Q: The target is AA9 family lytic polysaccharide monooxygenase G from Aspergillus tamarii.

Target sequence: HYVFSKLIVDGKTTKDFEYIRENSNGYQPTLASEIVSNDFRCNKGSMESAAKTKVYTVAPGAEMGFQLAYGASMKHPGPLQIYMSKAPGDVKAYDGSGDWFKVYQEGVCNDISGGLKDTDWCTWGKDTASFKIPENTPPGQYLVRVEHIGLHRGFSGNSEFYFTCAQIEVTGSGSGVPGPLVKIPGVYKPEDPNIHFNIYHPVPTSYDLPGPSVWSGGVSDSSSSISAPPVNNAAAASSVTPTTLVTLSKTSSTPAATSSAAPTSSAPSNGTIKKYYQCGGQGWTGSGSCEAGTSCREWNTWYFQCV

Starting minibinder: MTQIEKNMLKLAAKYLEGKLTEEEAMEEVVKIFNSAPSNEFESLMEEHRGESPEQIFKYFQHEVEDMGFEEVDKL

All structures and outcomes here are computed predictions, and none comes from a binding measurement.

The first mutant is E42D. What does it do?

A: Glu42, in the binder's third helix, forms a salt bridge with the target's Lys274 and both hydrogen-bonds to and rests against its Tyr277. The mutant is predicted to bind far worse, and no reliable binding arrangement emerges. Aspartate keeps the charge but is one carbon shorter, so reach probably matters here.

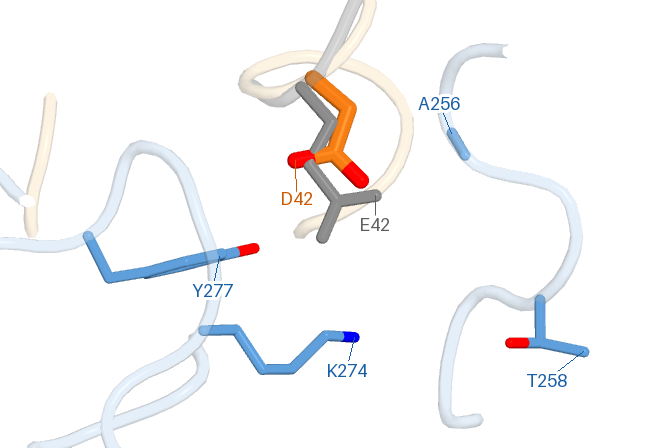
E42D laid onto the starting pose near target Lys274 and Tyr277, with the old side chain in gray, the new one in orange and target residues in blue. Here and below, any dashes link polar atoms that lie close in one sampled model; the description keeps to bonds found in a majority of the models.

Q: What about A36L?

A: Ala36 sits in a binder loop and has no steady contact with the target. Leucine is expected to hurt binding badly, leaving the binder's placement uncertain. The contacts don't explain why.

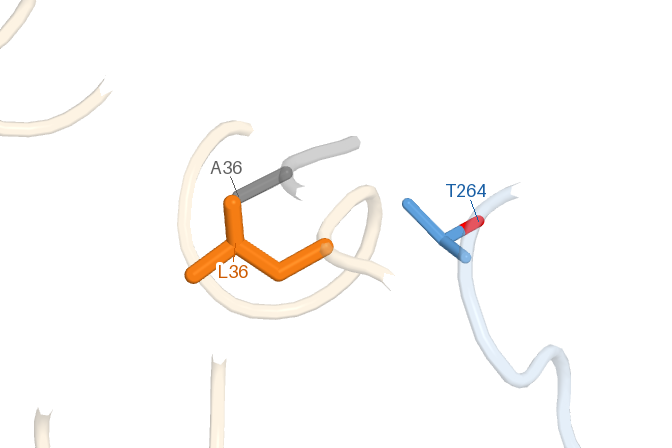
A36L laid onto the starting pose, with target Thr264.

Q: How does R49F fare?

A: Arg49, in the loop after the binder's third helix, only grazes the target's Tyr276. The mutation is predicted to diminish binding. No dependable complex results, so nothing suggests that the new ring stacks on the tyrosine. This position may prefer a polar side chain.

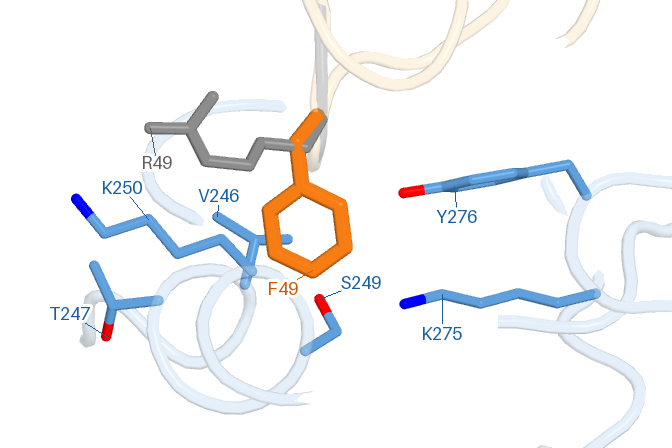
R49F superimposed on the starting pose, near target Lys275 and Tyr276.

Q: And G50P, next door?

A: The binder's Gly50 makes only glancing contact with the target's Trp299. With proline, the design is predicted to bind worse and has no clear position on the target. Glycine allows backbone angles that proline forbids, and the loop may need them.

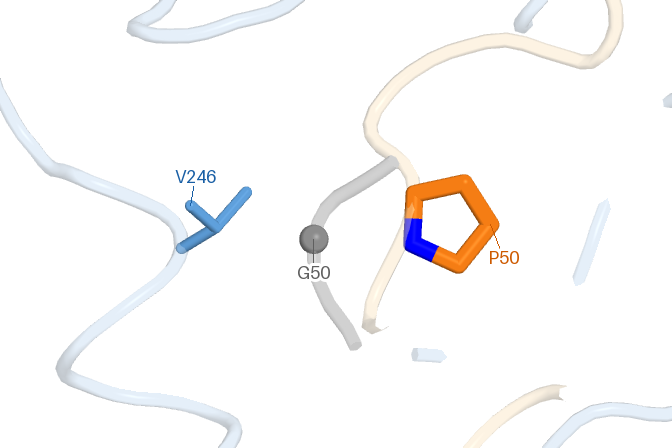
G50P laid onto the starting pose, with target Val246.

Q: What happens with S52E?

A: Ser52, at the end of that binder loop, lies against the target's Trp299. Glutamate is expected to hurt, and its contacts can't be assigned with any certainty. A long, charged side chain may fit poorly where a small one meets the indole ring.

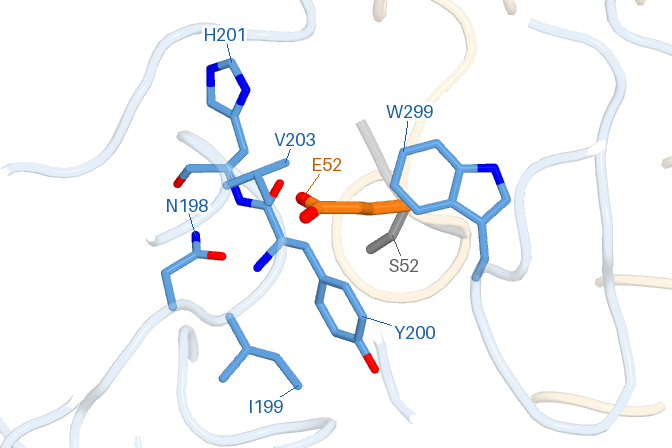
S52E superimposed on the starting pose, near target Tyr200, His201 and Trp299.

Q: And the opposite charge, S52R?

A: This replaces the same serine beside the target's Trp299. It is also predicted to diminish binding, again without a trustworthy arrangement. Since both charges do poorly, size is a likelier cause than the sign of the charge.

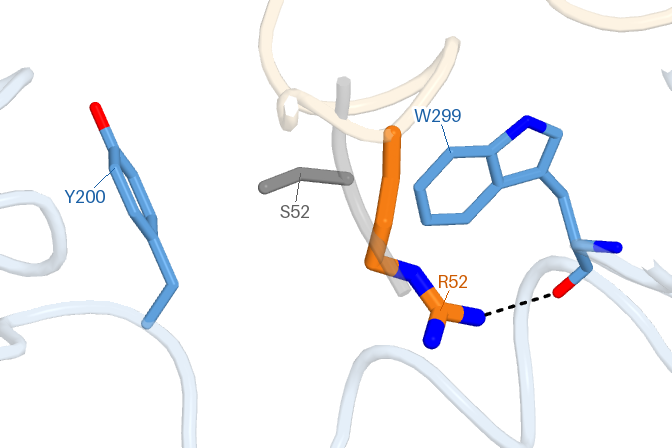
S52R with target Tyr200 and Trp299.

Q: What does G50Y do?

A: It replaces the binder glycine that skims the target's Trp299. Worse binding is predicted, and the complex is poorly defined. Tyrosine and proline are very different replacements, so their shared result suggests that the loop depends on glycine's flexibility or small size.

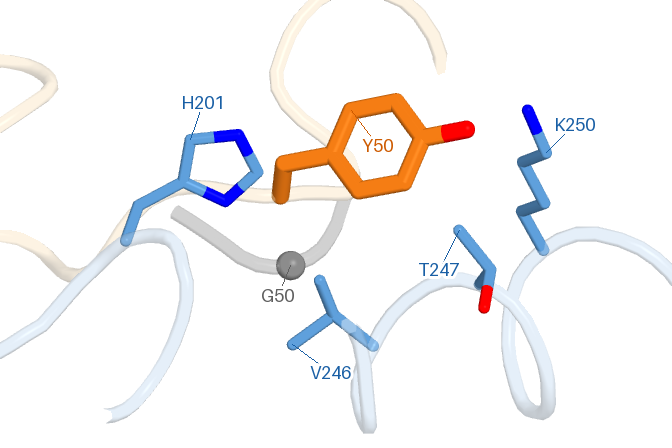
G50Y laid onto the starting pose, near target His201, Val246 and Lys250.

Q: How about F41W?

A: Phe41, in the binder's third helix, nestles against the target's Tyr276 and Tyr277. Tryptophan is expected to hurt binding, and the binder finds no convincing placement. The side chain is still aromatic, but its double ring may be too large for the space by those tyrosines.

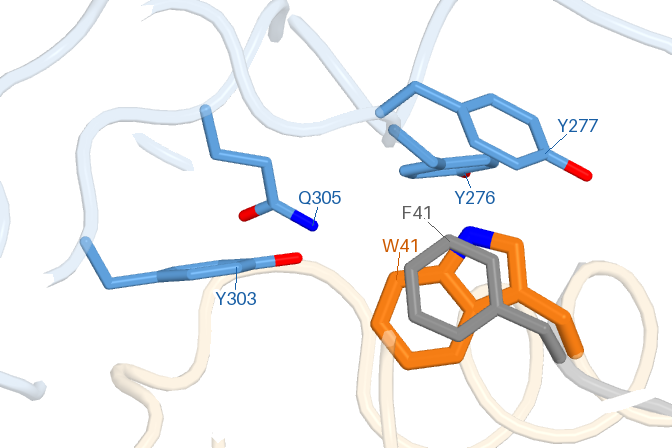
F41W superimposed on the starting pose, among target Tyr276, Tyr277, Tyr303 and Gln305.

Q: What comes of E65Q?

A: Glu65, in the binder's fourth helix, has no consistent partner on the target. This mutant is predicted to bind better, and it replaces the starting sequence as the best design so far. The binder sits differently, with Gln65 hydrogen-bonding to the target's Asp118 and leaning on its Tyr200. Removing the negative charge plausibly lets this helix approach the aspartate, to which an amide can donate a hydrogen bond.

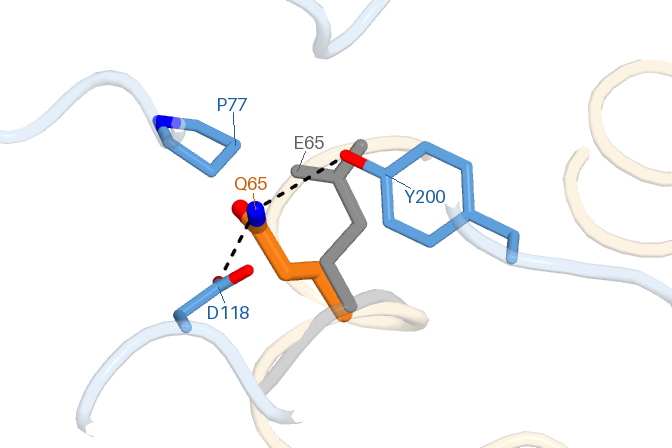
E65Q with target Pro77, Asp118 and Tyr200, the old binder laid onto the new pose.

Q: With E65Q in place, what does R49E do?

A: The binder's Arg49 still just brushes the target's Tyr276. Predicted binding is about the same, so the mutation is not kept. In a shifted pose, Glu49 forms a salt bridge with the target's Lys275 and both touches and hydrogen-bonds to Tyr276. However, the binder's Glu46 loses its own hydrogen bond to that tyrosine, so gain and loss may cancel.

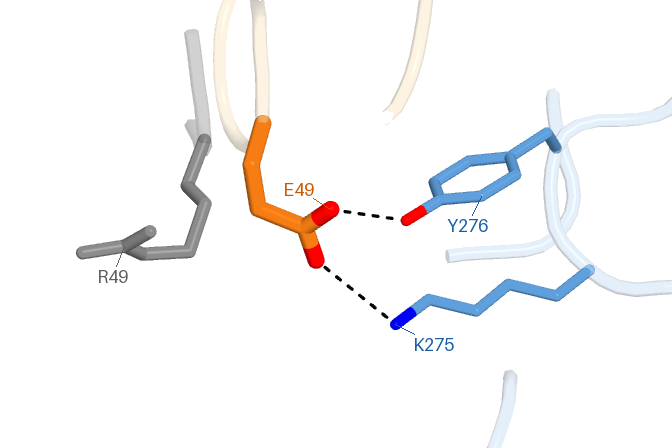
R49E with target Lys275 and Tyr276.

Q: What about P53Y?

A: Pro53 begins the binder's fourth helix, tucked against the target's Trp299 and Tyr303. Tyrosine is predicted to diminish binding sharply, leaving no credible complex. The compact proline ring probably fits a space between those aromatics that can't hold a tyrosine, and it may also help start the helix.

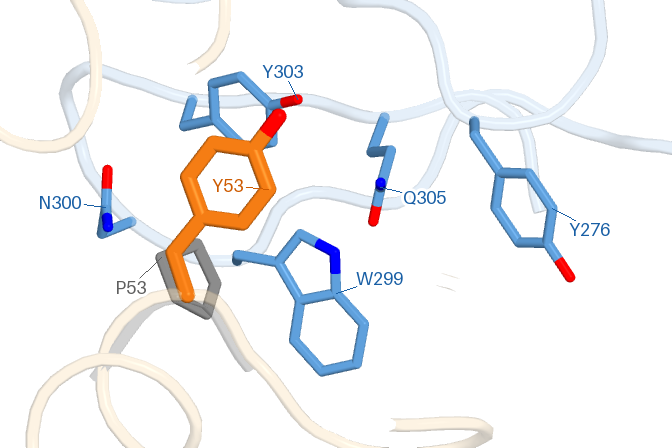
P53Y laid onto the earlier design's pose, near target Trp299, Asn300 and Tyr303.

Q: And V30A?

A: Val30, in the binder's second helix, contacts the target's Tyr303. The mutant is predicted to bind worse than the best design so far. The binder shifts so that Ala30 touches both Trp302 and Tyr303 of the target, while binder Glu27 loses a hydrogen bond to Trp302. Valine's branched side chain probably fills this spot more fully than a methyl group can.

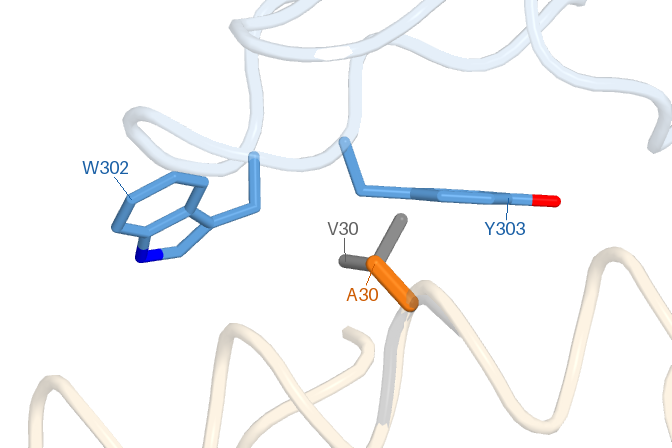
V30A with target Trp302 and Tyr303, the old binder laid onto the new pose.

Q: How does F33D turn out?

A: Phe33, a turn further along that binder helix, also presses on the target's Tyr303. Aspartate is expected to hurt a great deal, and the binder can no longer be placed reliably. The likely cost is losing an aromatic contact while putting a charge against a largely nonpolar surface.

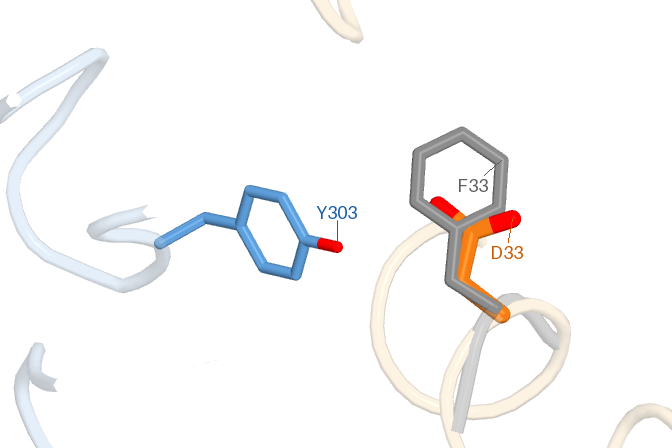
F33D superimposed on the earlier design's pose, with target Tyr303.

Q: What is the effect of Q65L?

A: The binder's Gln65 hydrogen-bonds to the target's Asp118 and lies against its Tyr200. Far worse binding is predicted with leucine, with no well-defined arrangement. Leucine is uncharged too, so merely lacking glutamate's charge seems insufficient. Of the three residues, only glutamine is both neutral and polar, which may be what suits this spot.

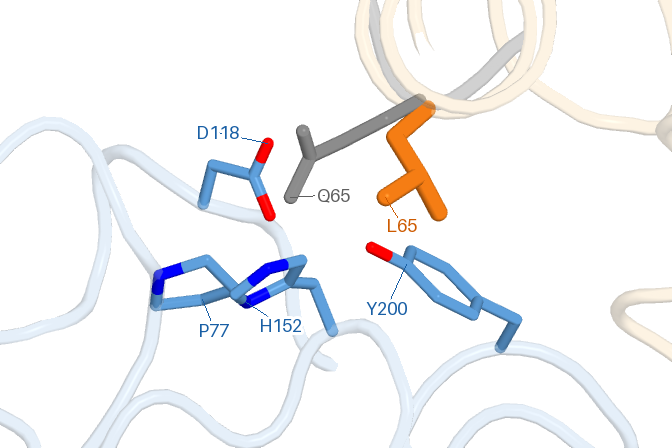
Q65L laid onto the earlier design's pose, near target Pro77, Asp118, His152 and Tyr200.

Q: What happens with E27K?

A: Glu27, in the binder's second helix, rests on the target's Trp302 and hydrogen-bonds to it. Lysine is predicted to boost binding greatly, making E65Q+E27K the best design so far. Lys27 still lies on Trp302, and as the pose shifts, binder Met26 and Val30 come against that ring too. Lysine's long chain and positive charge may suit the indole, and it also reduces the binder's excess negative charge. The gain comes despite losing both the hydrogen bond at position 27 and the one between binder Gln65 and target Asp118.

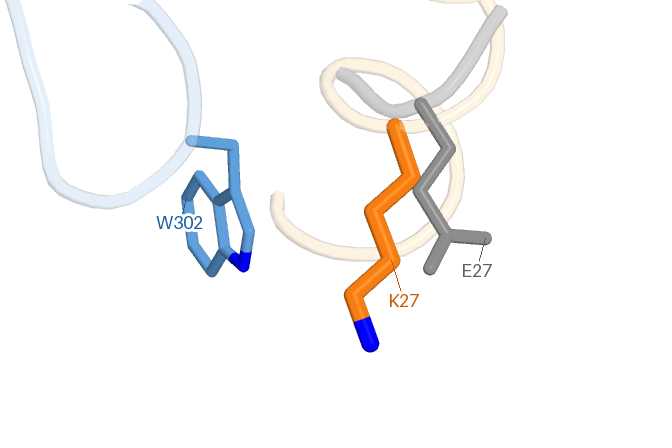
E27K with target Trp302.

Q: On that background, what does E51W do?

A: Glu51, in the loop before the binder's fourth helix, hardly reaches the target's Trp299. Tryptophan is expected to help, and the mutation is carried forward. The binder shifts, and Trp51 settles against the target's Phe155, Tyr200 and His201. The backbone of binder Gly50 gains a hydrogen bond to His201, while binder Gln55 meets Tyr200 and hydrogen-bonds to its backbone. The large ring probably anchors the loop on this aromatic patch and draws its neighbours in.

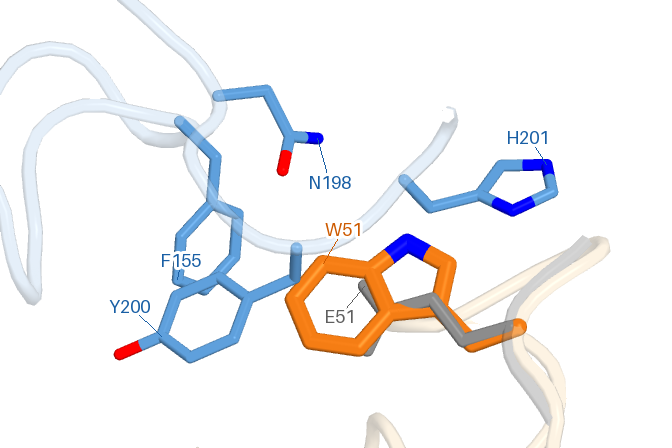
E51W with target Phe155, Tyr200 and His201, the old binder laid onto the new pose.

Q: And M45Y?

A: Met45, in the binder's third helix, sits against the target's Tyr276. The mutant is predicted to bind worse, so methionine stays. Tyr45 keeps that contact and also reaches the target's Gln305, so the contacts alone don't account for the result. A flexible methionine may simply fit more comfortably than a rigid ring.

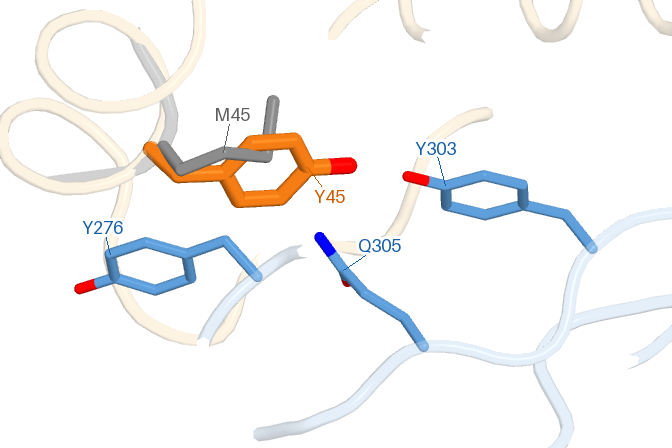
M45Y with target Tyr276, Tyr303 and Gln305.

Q: Which design ranks highest overall?

A: E27K+E51W+E65Q does. It is predicted to bind far better than the starting design, and its interface is modelled with confidence.

Its sequence is: MTQIEKNMLKLAAKYLEGKLTEEEAMKEVVKIFNSAPSNEFESLMEEHRGWSPEQIFKYFQHEVQDMGFEEVDKL

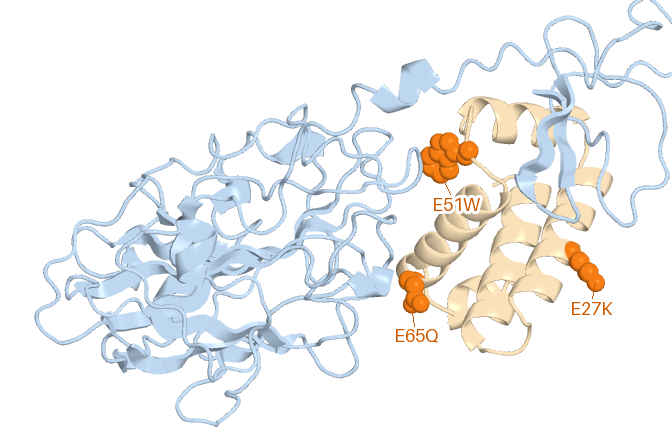
The whole final complex, with the target in pale blue, the binder in pale orange and the side chains that differ from the start as orange spheres.

Q: What does this target want from a binder?

A: The predictions favor closely fitted side chains on the target's aromatic residues Tyr276, Tyr277, Trp299, Trp302 and Tyr303. On the binder, that means hydrophobic Val30, Phe33, Phe41 and Met45, compact Ser52 and Pro53, and lysine over glutamate at position 27. At the edge of this patch, binder Glu42 seems to need its full length to reach the target's Lys274 and Tyr277.

They also favor covering a second surface, around the target's Phe155, Tyr200, His201 and Asp118. There the binder does best with a large aromatic at 51, glycine at 50 and a neutral, polar glutamine at 65, which lies against the target's Lys75 in the final complex. The binder's fourth helix adds Gln55, Lys58, Tyr59 and His62 around the target's Tyr200, with salt bridges from Lys58 to target Asp118 and from Glu63 and Asp66 to target Arg153, although no mutant tests those residues.

The predictions weigh against shortening the binder's side chains at 30 or 42, putting aspartate at 33 or leucine at 36 or 65, adding bulk at 41, 45, 50, 52 or 53, and placing phenylalanine at 49, where either charge is tolerated. A new contact is not enough on its own, and is best judged alongside what the rest of the interface gains or loses.